Antibody Fv variants against a bacterial PTS EIIB type-2 domain

The site on this bacterial PTS EIIB type-2 domain-containing protein posed a mixed chemical problem. Exposed aliphatic side chains lay among amides, carboxylates and lysines, so a binder had to cover nonpolar surface while compensating polar groups for the water they lost.

Target: MKKLMIMCGSGVATSTVVMGKVKQWLADEGLESQVKLYQSKVAEEVNHIDDYDIVVSTTLVPDNIKDKVINGVPLLTGMGSDQVFEEIKKEIEA

Starting Fv: VH: QVQLVQSGAEVKKPGASVKVSCKASGYISASYTFNWVRQAPGQGLEWMGWIFPAEGVTDYAQKVQGRVTMTADTSTSTAYMDLRSLRSDDTAVYYCARKVTTSGGSSYYVWGQGTTVTVSS VL: DIVMTQTPLSLSVTPGQPASISCKSSQSLRRSTRDKFLYWYLQKPGQPPQLLIYEISNRASGVPDRFSGSGSGTDFTLKISRVEAEDVGIYYCMQRRSGRLTFGQGTKVEIK

Predicted complex (target, then binder):
């Protein structure tokens, strides 16, 4: 079972919207049993991202971890969501 | 080009504190971080910690946890490392470093010139 | 913390002969599909560390092609195909996979 973290800035509502979209996508793809979802703030998780297998962020992240984090902003806007889900799926199957 | 310029050498007595500054010039991304690394005479490189100025988030090496505070002034692109309760084994050159990412996506670190801190009675 | 162990710690080389430095990490430096978290530095006396090799095998600007880096997982190697007098100094490997920077102990390279 893979651990998937969804990070946002200070606003919880944005993370909740993205969380809902990811949950629906996992259900649609039949992947729910393979993934445990978490949500938190960037400031709280930046030092613990290695505790998770897959990390998605909807906001600015430190450059020290940028290459470990999937850019989740397209999930908020609805433009380019398929590319984000392809990245997540690749990491689930790795 | 990113350049890091550090404050000058310091001589301190045991029990004192020292504050080293590191000013970045050139392009500064909002995602930038500052790392601090020290090197005692004749010894290897020892990472001390880092700060993410945009959120004020820090991580410190266990060996200095409780004695170090890292801060930044985003308006001047300057990071600070404050080491308290100095001991003679804190005598070292203190470096700041930050990650730079090329257009091809590769990353490396740019280092400051170093700040010599001498702790002696 | 990821511990980086270099061997040898000291190396005395006849000019023109090869040198090889091993760096081993206590944990894999791979994260999922990403694995380019290993760096080599050369430090000359009185100077900051100078970048030599980034992301396992890429030579930094101005670094001669006699330097090469290789490896994966926990085992990494820096090779100097023909050591020259200017190559004297202390070589460090460094990892950034953990979000912290940790260094090997250093390998002092000298000319016989």
């Amino acid at each position: 079972m893979k651990k998937l973290m969804i990070m946002c800035g200070s606003g919880v509502a944005t993370s909740t919207v993205v969380m809902g979209k990811v949950k629906q996508w996992l259900a649609d793809e039949g992947l729910e049993s393979q993934v445990k979802l978490y949500q938190s703030k960037v400031a709280e998780e930046v030092n613990h991202i290695d505790d998770y297998d897959i990390v998605v962020s909807t906001t600015l992240v430190p450059d020290n971890i940028k290459d470990k984090v999937i850019n989740g902003v397209p999930l908020l806007t609805g433009m380019g969501s398929d590319q984000v889900f392809e990245e997540i799926k690749k990491e689930i199957e790795a | 080009q990113v350049q890091l310029v550090q404050s000058g050498a310091e001589v301190k007595k045991p029990g004192a504190s020292v504050k080293v500054s590191c000013k970045a010039s050139g392009y500064i991304s909002a995602s930038y971080t500052f790392n601090w690394v020290r090197q005692a005479p004749g010894q290897g490189l020892e990472w001390m910690g880092w700060i993410f100025p945009a959120e004020g988030v820090t991580d410190y090496a266990q060996k200095v946890q409780g004695r170090v505070t890292m801060t930044a002034d985003t308006s001047t692109s300057t990071a600070y490392m404050d080491l308290r309760s100095l001991r003679s084994d804190d005598t070292a050159v203190y470096y700041c470093a930050r990650k730079v990412t090329t257009s091809g996506g590769s990353s490396y670190y740019v280092w400051g010139q170093g700040t010599t801190v001498t702790v002696s009675s | 913390d990821i511990v980086m162990t270099q061997t040898p710690l000291s190396l005395s080389v006849t000019p023109g002969q090869p040198a090889s430095i091993s760096c081993k990490s206590s944990q894999s430096l791979r994260r999922s599909t990403r694995d380019k978290f290993l760096y080599w530095y050369l430090q000359k006396p009185g100077q900051p560390p100078q970048l030599l090799i980034y992301e396992i095998s890429n030579r930094a600007s101005g670094v001669p092609d006699r330097f090469s880096g290789s490896g994966s997982g926990t085992d990494f190697t820096l090779k100097i195909s023909r050591v020259e007098a200017e190559d004297v100094g202390i070589y460090y490997c460094m990892q950034r996979r953990s979000g912290r920077l940790t260094f090997g102990q250093g390998t002092k390279v000298e000319i016989k």

All structures and outcomes here were computed predictions, with no affinity ever measured. Binder residues carry HC (heavy chain) or LC (light chain), and unprefixed residues belong to the target. Numbering runs sequentially along each chain.

Step 1. LC R96D gave a better predicted binder than the start and became the running best. The arginine had formed a salt bridge with Asp67; the aspartate put a like charge there but hydrogen-bonded to Lys68 through its backbone. HC Asn35 and HC Trp50 gained hydrogen bonds to Asn64 and Asn47, respectively, so a wider resettling may have outweighed the repulsion.

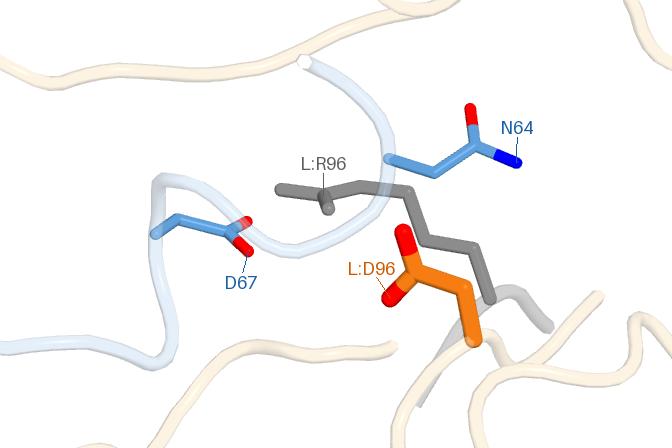
LC R96D near Asn64 and Asp67, with the old side chain gray, the new one orange and target residues blue. These views use one predicted model apiece and draw its polar contacts as dashes; the description keeps to bonds found in a majority of the models.

Step 2. LC R97F was predicted to weaken binding and was dropped. The backbone hydrogen bond to Lys68 survived, but phenylalanine could not replace the salt bridge to Asp50. HC Thr33 and HC Asn35 also lost their bonds to Asn64.

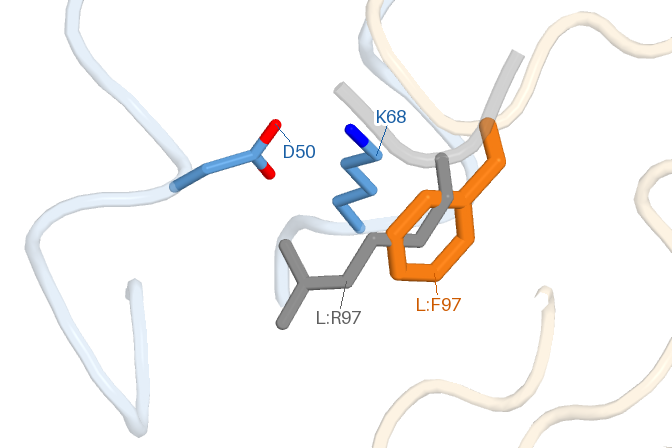
LC R97F with Asp50 and Lys68.

Step 3. HC Y32R made a much poorer predicted binder, with no reliable pose. The tyrosine had only grazed Asp63, so its contacts did not explain the loss; perhaps the ring supported CDR-H1 itself.

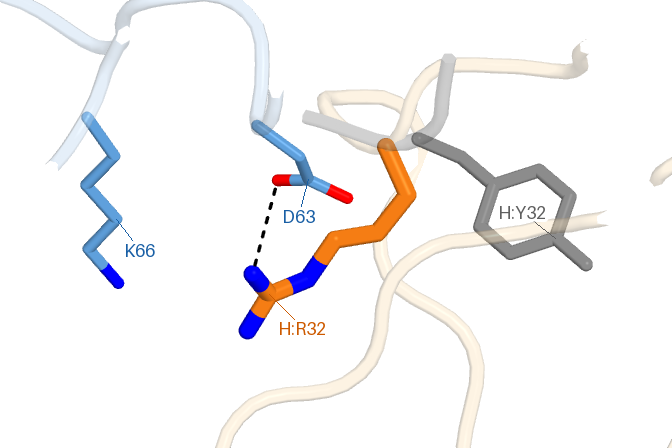
HC Y32R beside Asp63 and Lys66.

Step 4. HC A30V left predicted binding about the same and was not kept. Valine turned a glancing contact with Leu60 into hydrophobic packing, to no evident benefit.

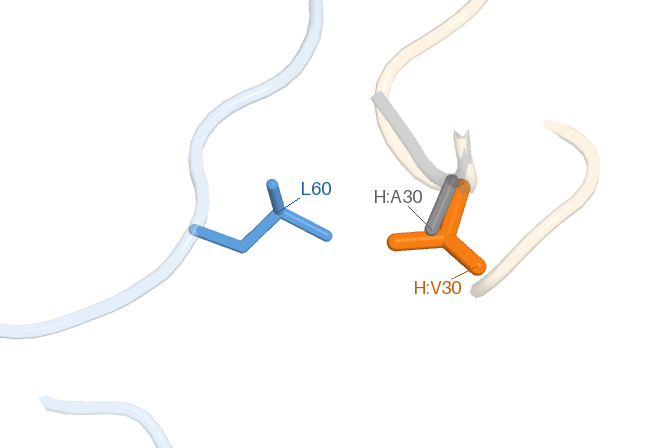
HC A30V next to Leu60.

Step 5. LC T33D was predicted to weaken binding greatly, and the complex could not be placed with confidence. Threonine had rested against Glu91 and hydrogen-bonded to it through both backbone and side chain. Replacing its hydroxyl donor with a carboxylate probably repelled that glutamate.

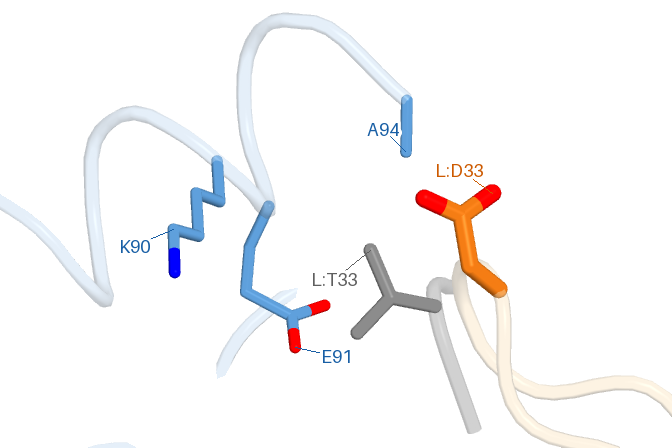
LC T33D laid onto the earlier pose, with Lys90, Glu91 and Ala94.

Step 6. HC S31V + LC S32Y + LC R97Y produced a far poorer predicted binder, without a dependable model. The serines had hydrogen-bonded to Asp63 and Glu91, respectively, and the arginine had paired with Asp50. Partners of several carboxylates changed together, so no single mutation could be blamed.

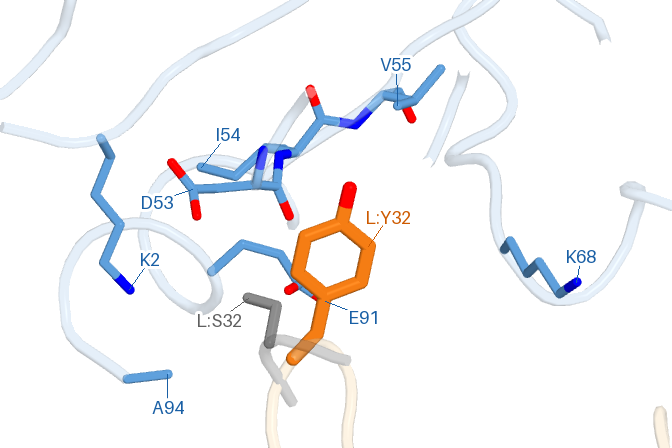
LC S32Y superimposed on the earlier pose, near Lys68, Glu91 and Ala94.

Step 7. HC K99L sharply weakened predicted binding and left the pose uncertain. This CDR-H3 lysine had lain along Asn64, bonded to its backbone and formed a salt bridge with Asp67. Leucine could supply neither polar interaction, a likely reason for the loss.

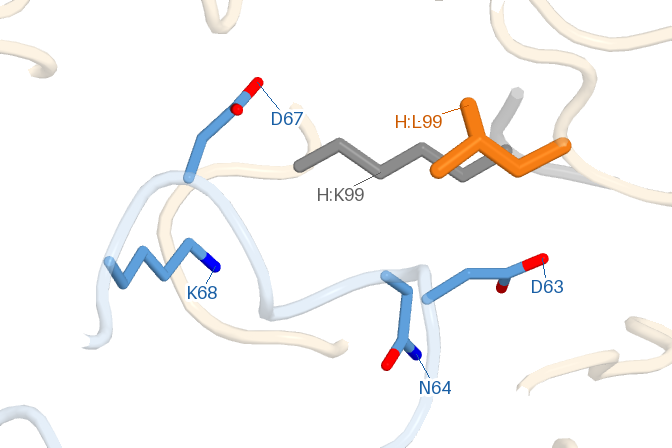
HC K99L among Asp63, Asn64, Asp67 and Lys68.

Step 8. HC D59S + HC S107D + LC R31K was a much poorer predicted binder, yielding no trustworthy complex. HC Asp59 had contacted Asn47, HC Ser107 had brushed Asp67, and LC Arg31 had engaged Asp50, Ile49 and Lys68. A new acid near Asp67 or the missing guanidinium could have hurt, but these effects were not separated.

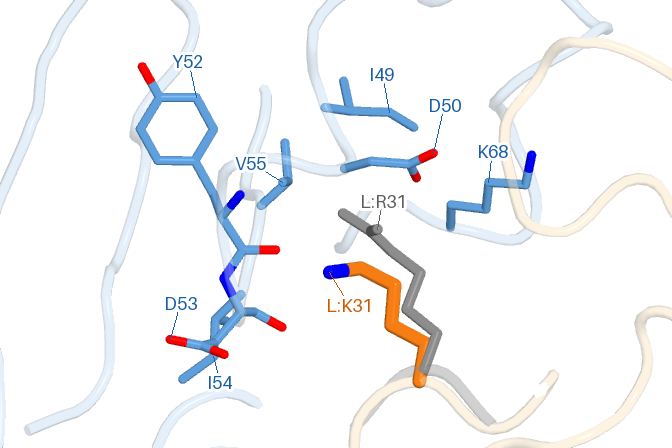
LC R31K laid onto the earlier pose, around Ile49, Asp50, Tyr52 and Lys68.

Step 9. With LC F37R, predicted binding fell steeply and no convincing pose emerged. The phenyl ring had lain against Asp67 and Lys68. Although arginine might have paired with the acid, it probably fitted less well and brought positive charge near the lysine.

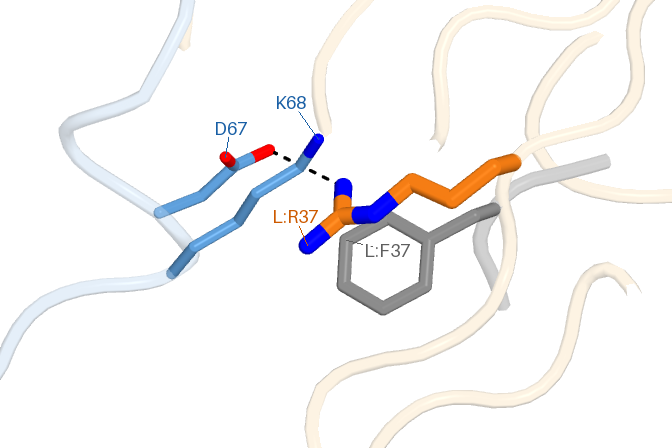
LC F37R facing Asp67 and Lys68.

Step 10. LC S32G was predicted to strengthen binding greatly and joined the running best. Serine had hydrogen-bonded to the side chain and backbone of Glu91, whereas glycine only skimmed Glu91 and Ala94. Those contacts did not explain the gain. Glycine may have relieved crowding or strain in CDR-L1; elsewhere, HC Lys99 no longer sat near the like charge of Lys68.

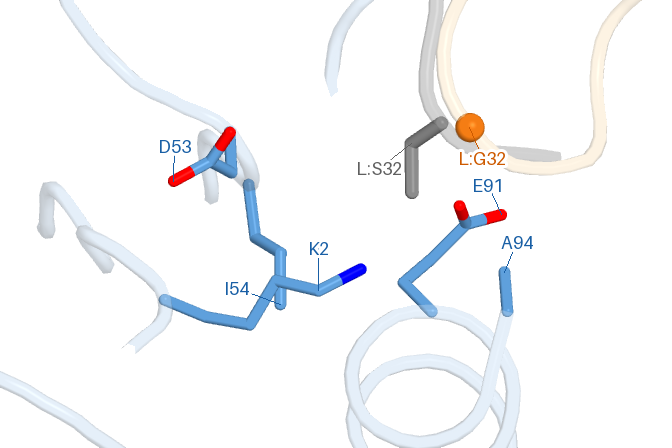
LC S32G with Asp53, Glu91 and Ala94.

Step 11. HC A54Y + LC R31I + LC F37N gave a far poorer predicted binder than the new running best. The tyrosine reached Leu60, and the asparagine traded ring packing for a hydrogen bond to Lys68. Isoleucine still touched Lys68 but lost the arginine's salt bridge to Asp50 and its bonds to the Ile49 and Tyr52 backbones. That loss plausibly contributed, though it was not isolated.

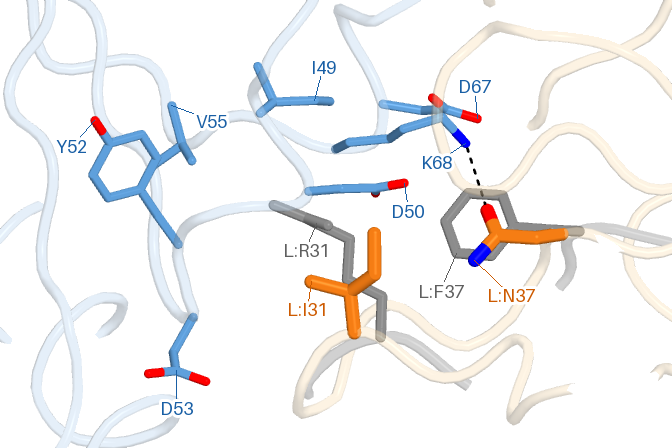
LC R31I + LC F37N amid Ile49, Asp50, Tyr52, Asp67 and Lys68.

Step 12. HC F52W + LC K36R + LC F37Y was a better predicted binder and was carried forward. The larger indole kept Pro62 and also covered Val42 and Ala43, a reasonable match for this nonpolar patch. LC Arg36 lay more fully against Asp67, and LC Tyr37 hydrogen-bonded to that residue's backbone. This step alone could not apportion the credit.

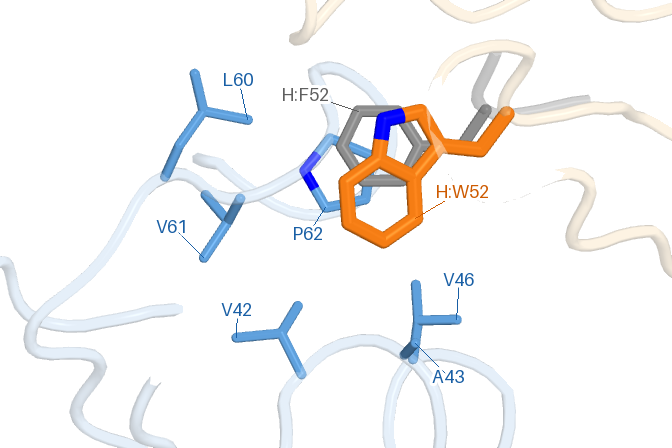
HC F52W with Val42, Ala43, Val46 and Pro62.

Step 13. HC T33N + LC R34N + LC Y37W was predicted to weaken binding. HC Asn33 added a bond to the Asn64 backbone, and LC Trp37 still covered Asp67 and Lys68. The shorter LC Asn34, however, gave up the arginine's bonds to the backbones of those two residues, one possible cause among the combined changes.

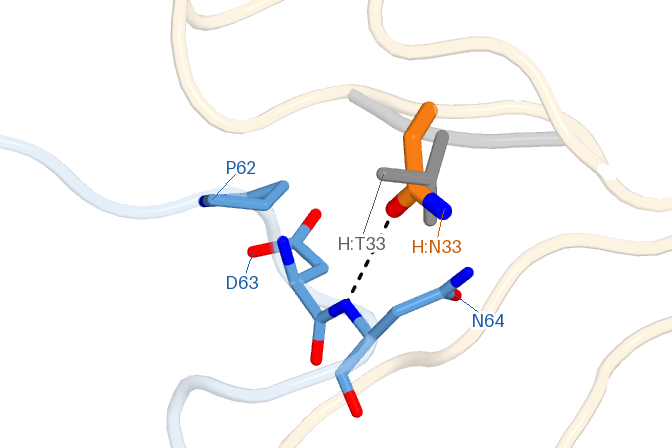
HC T33N alongside Pro62, Asp63 and Asn64.

Step 14. LC Y37F made no appreciable difference to predicted binding, and tyrosine stayed. The ring still lay on Asp67 and Lys68 without the hydrogen bond. The hydroxyl thus seemed dispensable, pointing to HC F52W, LC K36R or both for the gain in step 12.

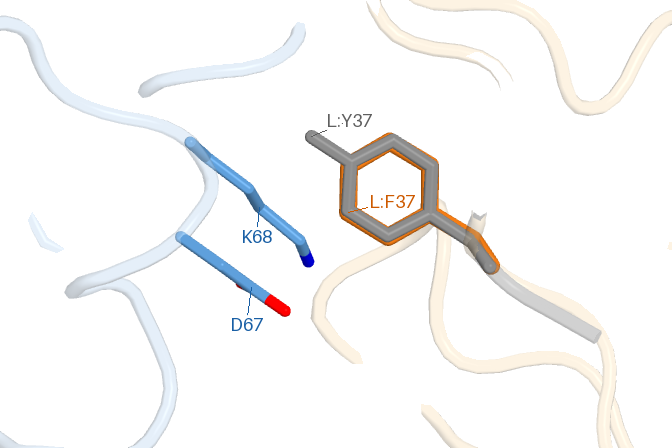
LC Y37F beside Asp67 and Lys68.

Step 15. HC W50Y + HC E55M + HC V57L made a much poorer predicted binder, in a different pose. Tryptophan had touched Val46, Pro62 and Asn64 and bonded to Asn47; tyrosine retained only Val46. Methionine met Ile65 where glutamate had met Ala43, and leucine grazed Val42 where valine had covered Val46. The rearrangement obscured each mutation's share.

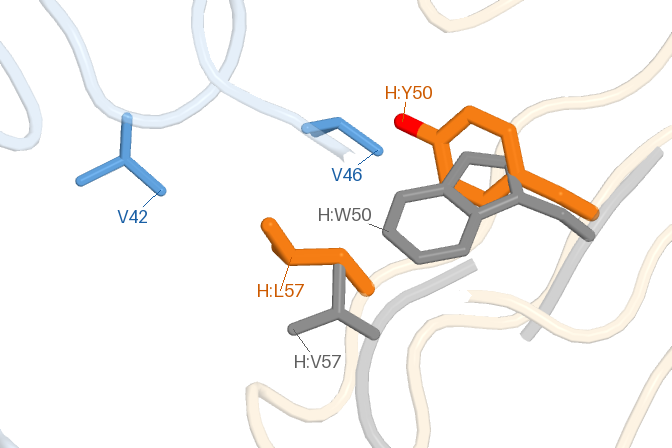
HC W50Y + HC V57L near Val42 and Val46, with the old binder laid onto the new pose.

Step 16. HC W50D was about level with the running best in predicted binding and was not adopted. Aspartate surrendered the indole's packing and its bond to Asn47, but hydrogen-bonded to Asn64, which may have compensated.

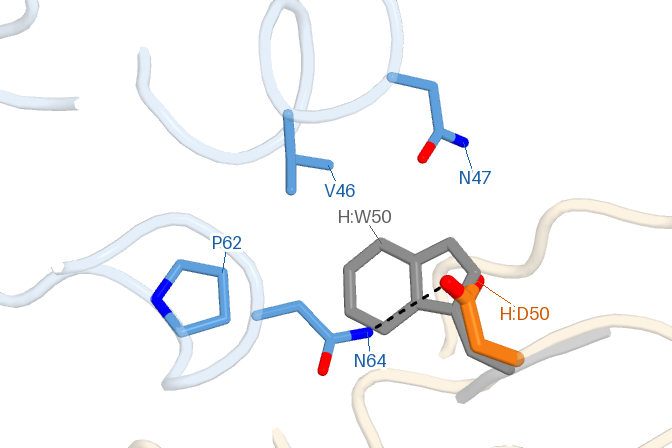
HC W50D among Val46, Asn47, Pro62 and Asn64.

Step 17. HC W50L was predicted to weaken binding severely, leaving no credible pose. Tryptophan had bonded to Asn47 and aspartate to Asn64, whereas a leucine side chain could bond to neither. A well-placed polar group therefore seemed more important here than hydrophobicity alone.

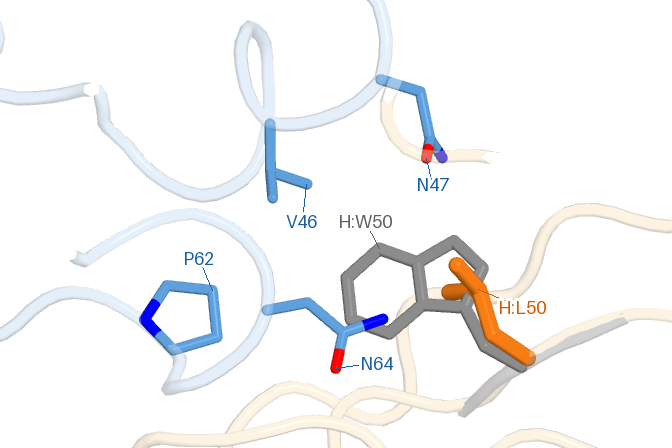
HC W50L superimposed on the earlier pose, with Val46, Asn47, Pro62 and Asn64.

Step 18. After HC V57I, predicted binding was essentially unchanged, and valine was retained. Isoleucine kept Val46 and reached Ala43, but HC Trp52 and HC Glu55 lost touch with that alanine, suggesting that packing was merely redistributed.

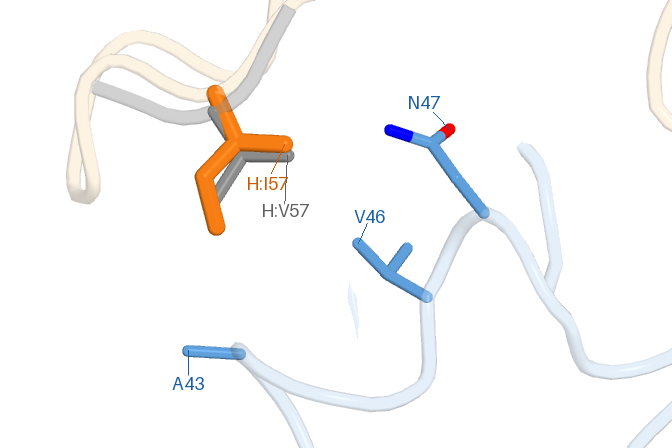
HC V57I near Ala43, Val46 and Asn47.

The best design overall came from step 12 and was a far better predicted binder than the start. It carried HC F52W + LC S32G + LC K36R + LC F37Y + LC R96D.

Final Fv: VH: QVQLVQSGAEVKKPGASVKVSCKASGYISASYTFNWVRQAPGQGLEWMGWIWPAEGVTDYAQKVQGRVTMTADTSTSTAYMDLRSLRSDDTAVYYCARKVTTSGGSSYYVWGQGTTVTVSS VL: DIVMTQTPLSLSVTPGQPASISCKSSQSLRRGTRDRYLYWYLQKPGQPPQLLIYEISNRASGVPDRFSGSGSGTDFTLKISRVEAEDVGIYYCMQDRSGRLTFGQGTKVEIK

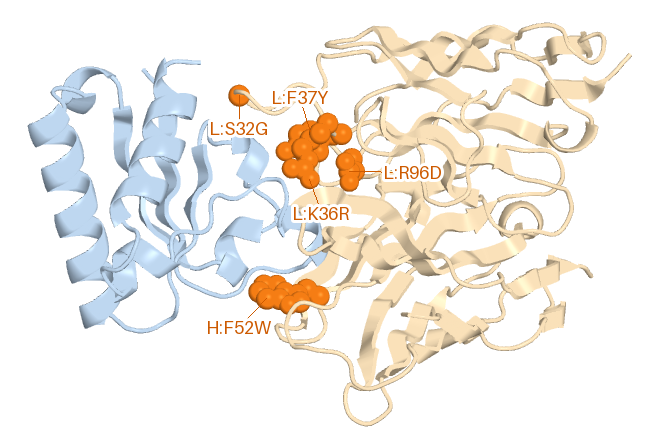
The whole final complex, with the target pale blue, the binder pale orange and side chains differing from the start as orange spheres.

Across the run, the predictions favored hydrogen-bond donors and positive charges facing the target's acids: LC Arg31 and LC Arg97 at Asp50, HC Lys99 at Asp67, and LC Thr33 at Glu91. HC Ser31 and HC Arg98 served Asp63, and LC Arg34 held the Asp67 and Lys68 backbones, although none of these, nor LC Arg31, was varied alone. Charge matching had limits, since LC position 96 did better with aspartate than arginine despite nearby Asp67.

For shape, the predictions favored glycine at LC 32, tyrosine at HC 32, and phenylalanine or tyrosine at LC 37 against Asp67 and Lys68. The best model spread HC Trp52 across Val42, Ala43 and Pro62, while HC 50 accepted tryptophan or aspartate, each bonding to a target asparagine. Extra aliphatic bulk at HC 30 or HC 57 brought no clear gain. The changes to avoid were nonpolar replacements for the salt bridges to Asp50 and Asp67, an acid facing Glu91, arginine in place of the rings at HC 32 or LC 37, and leucine at HC 50.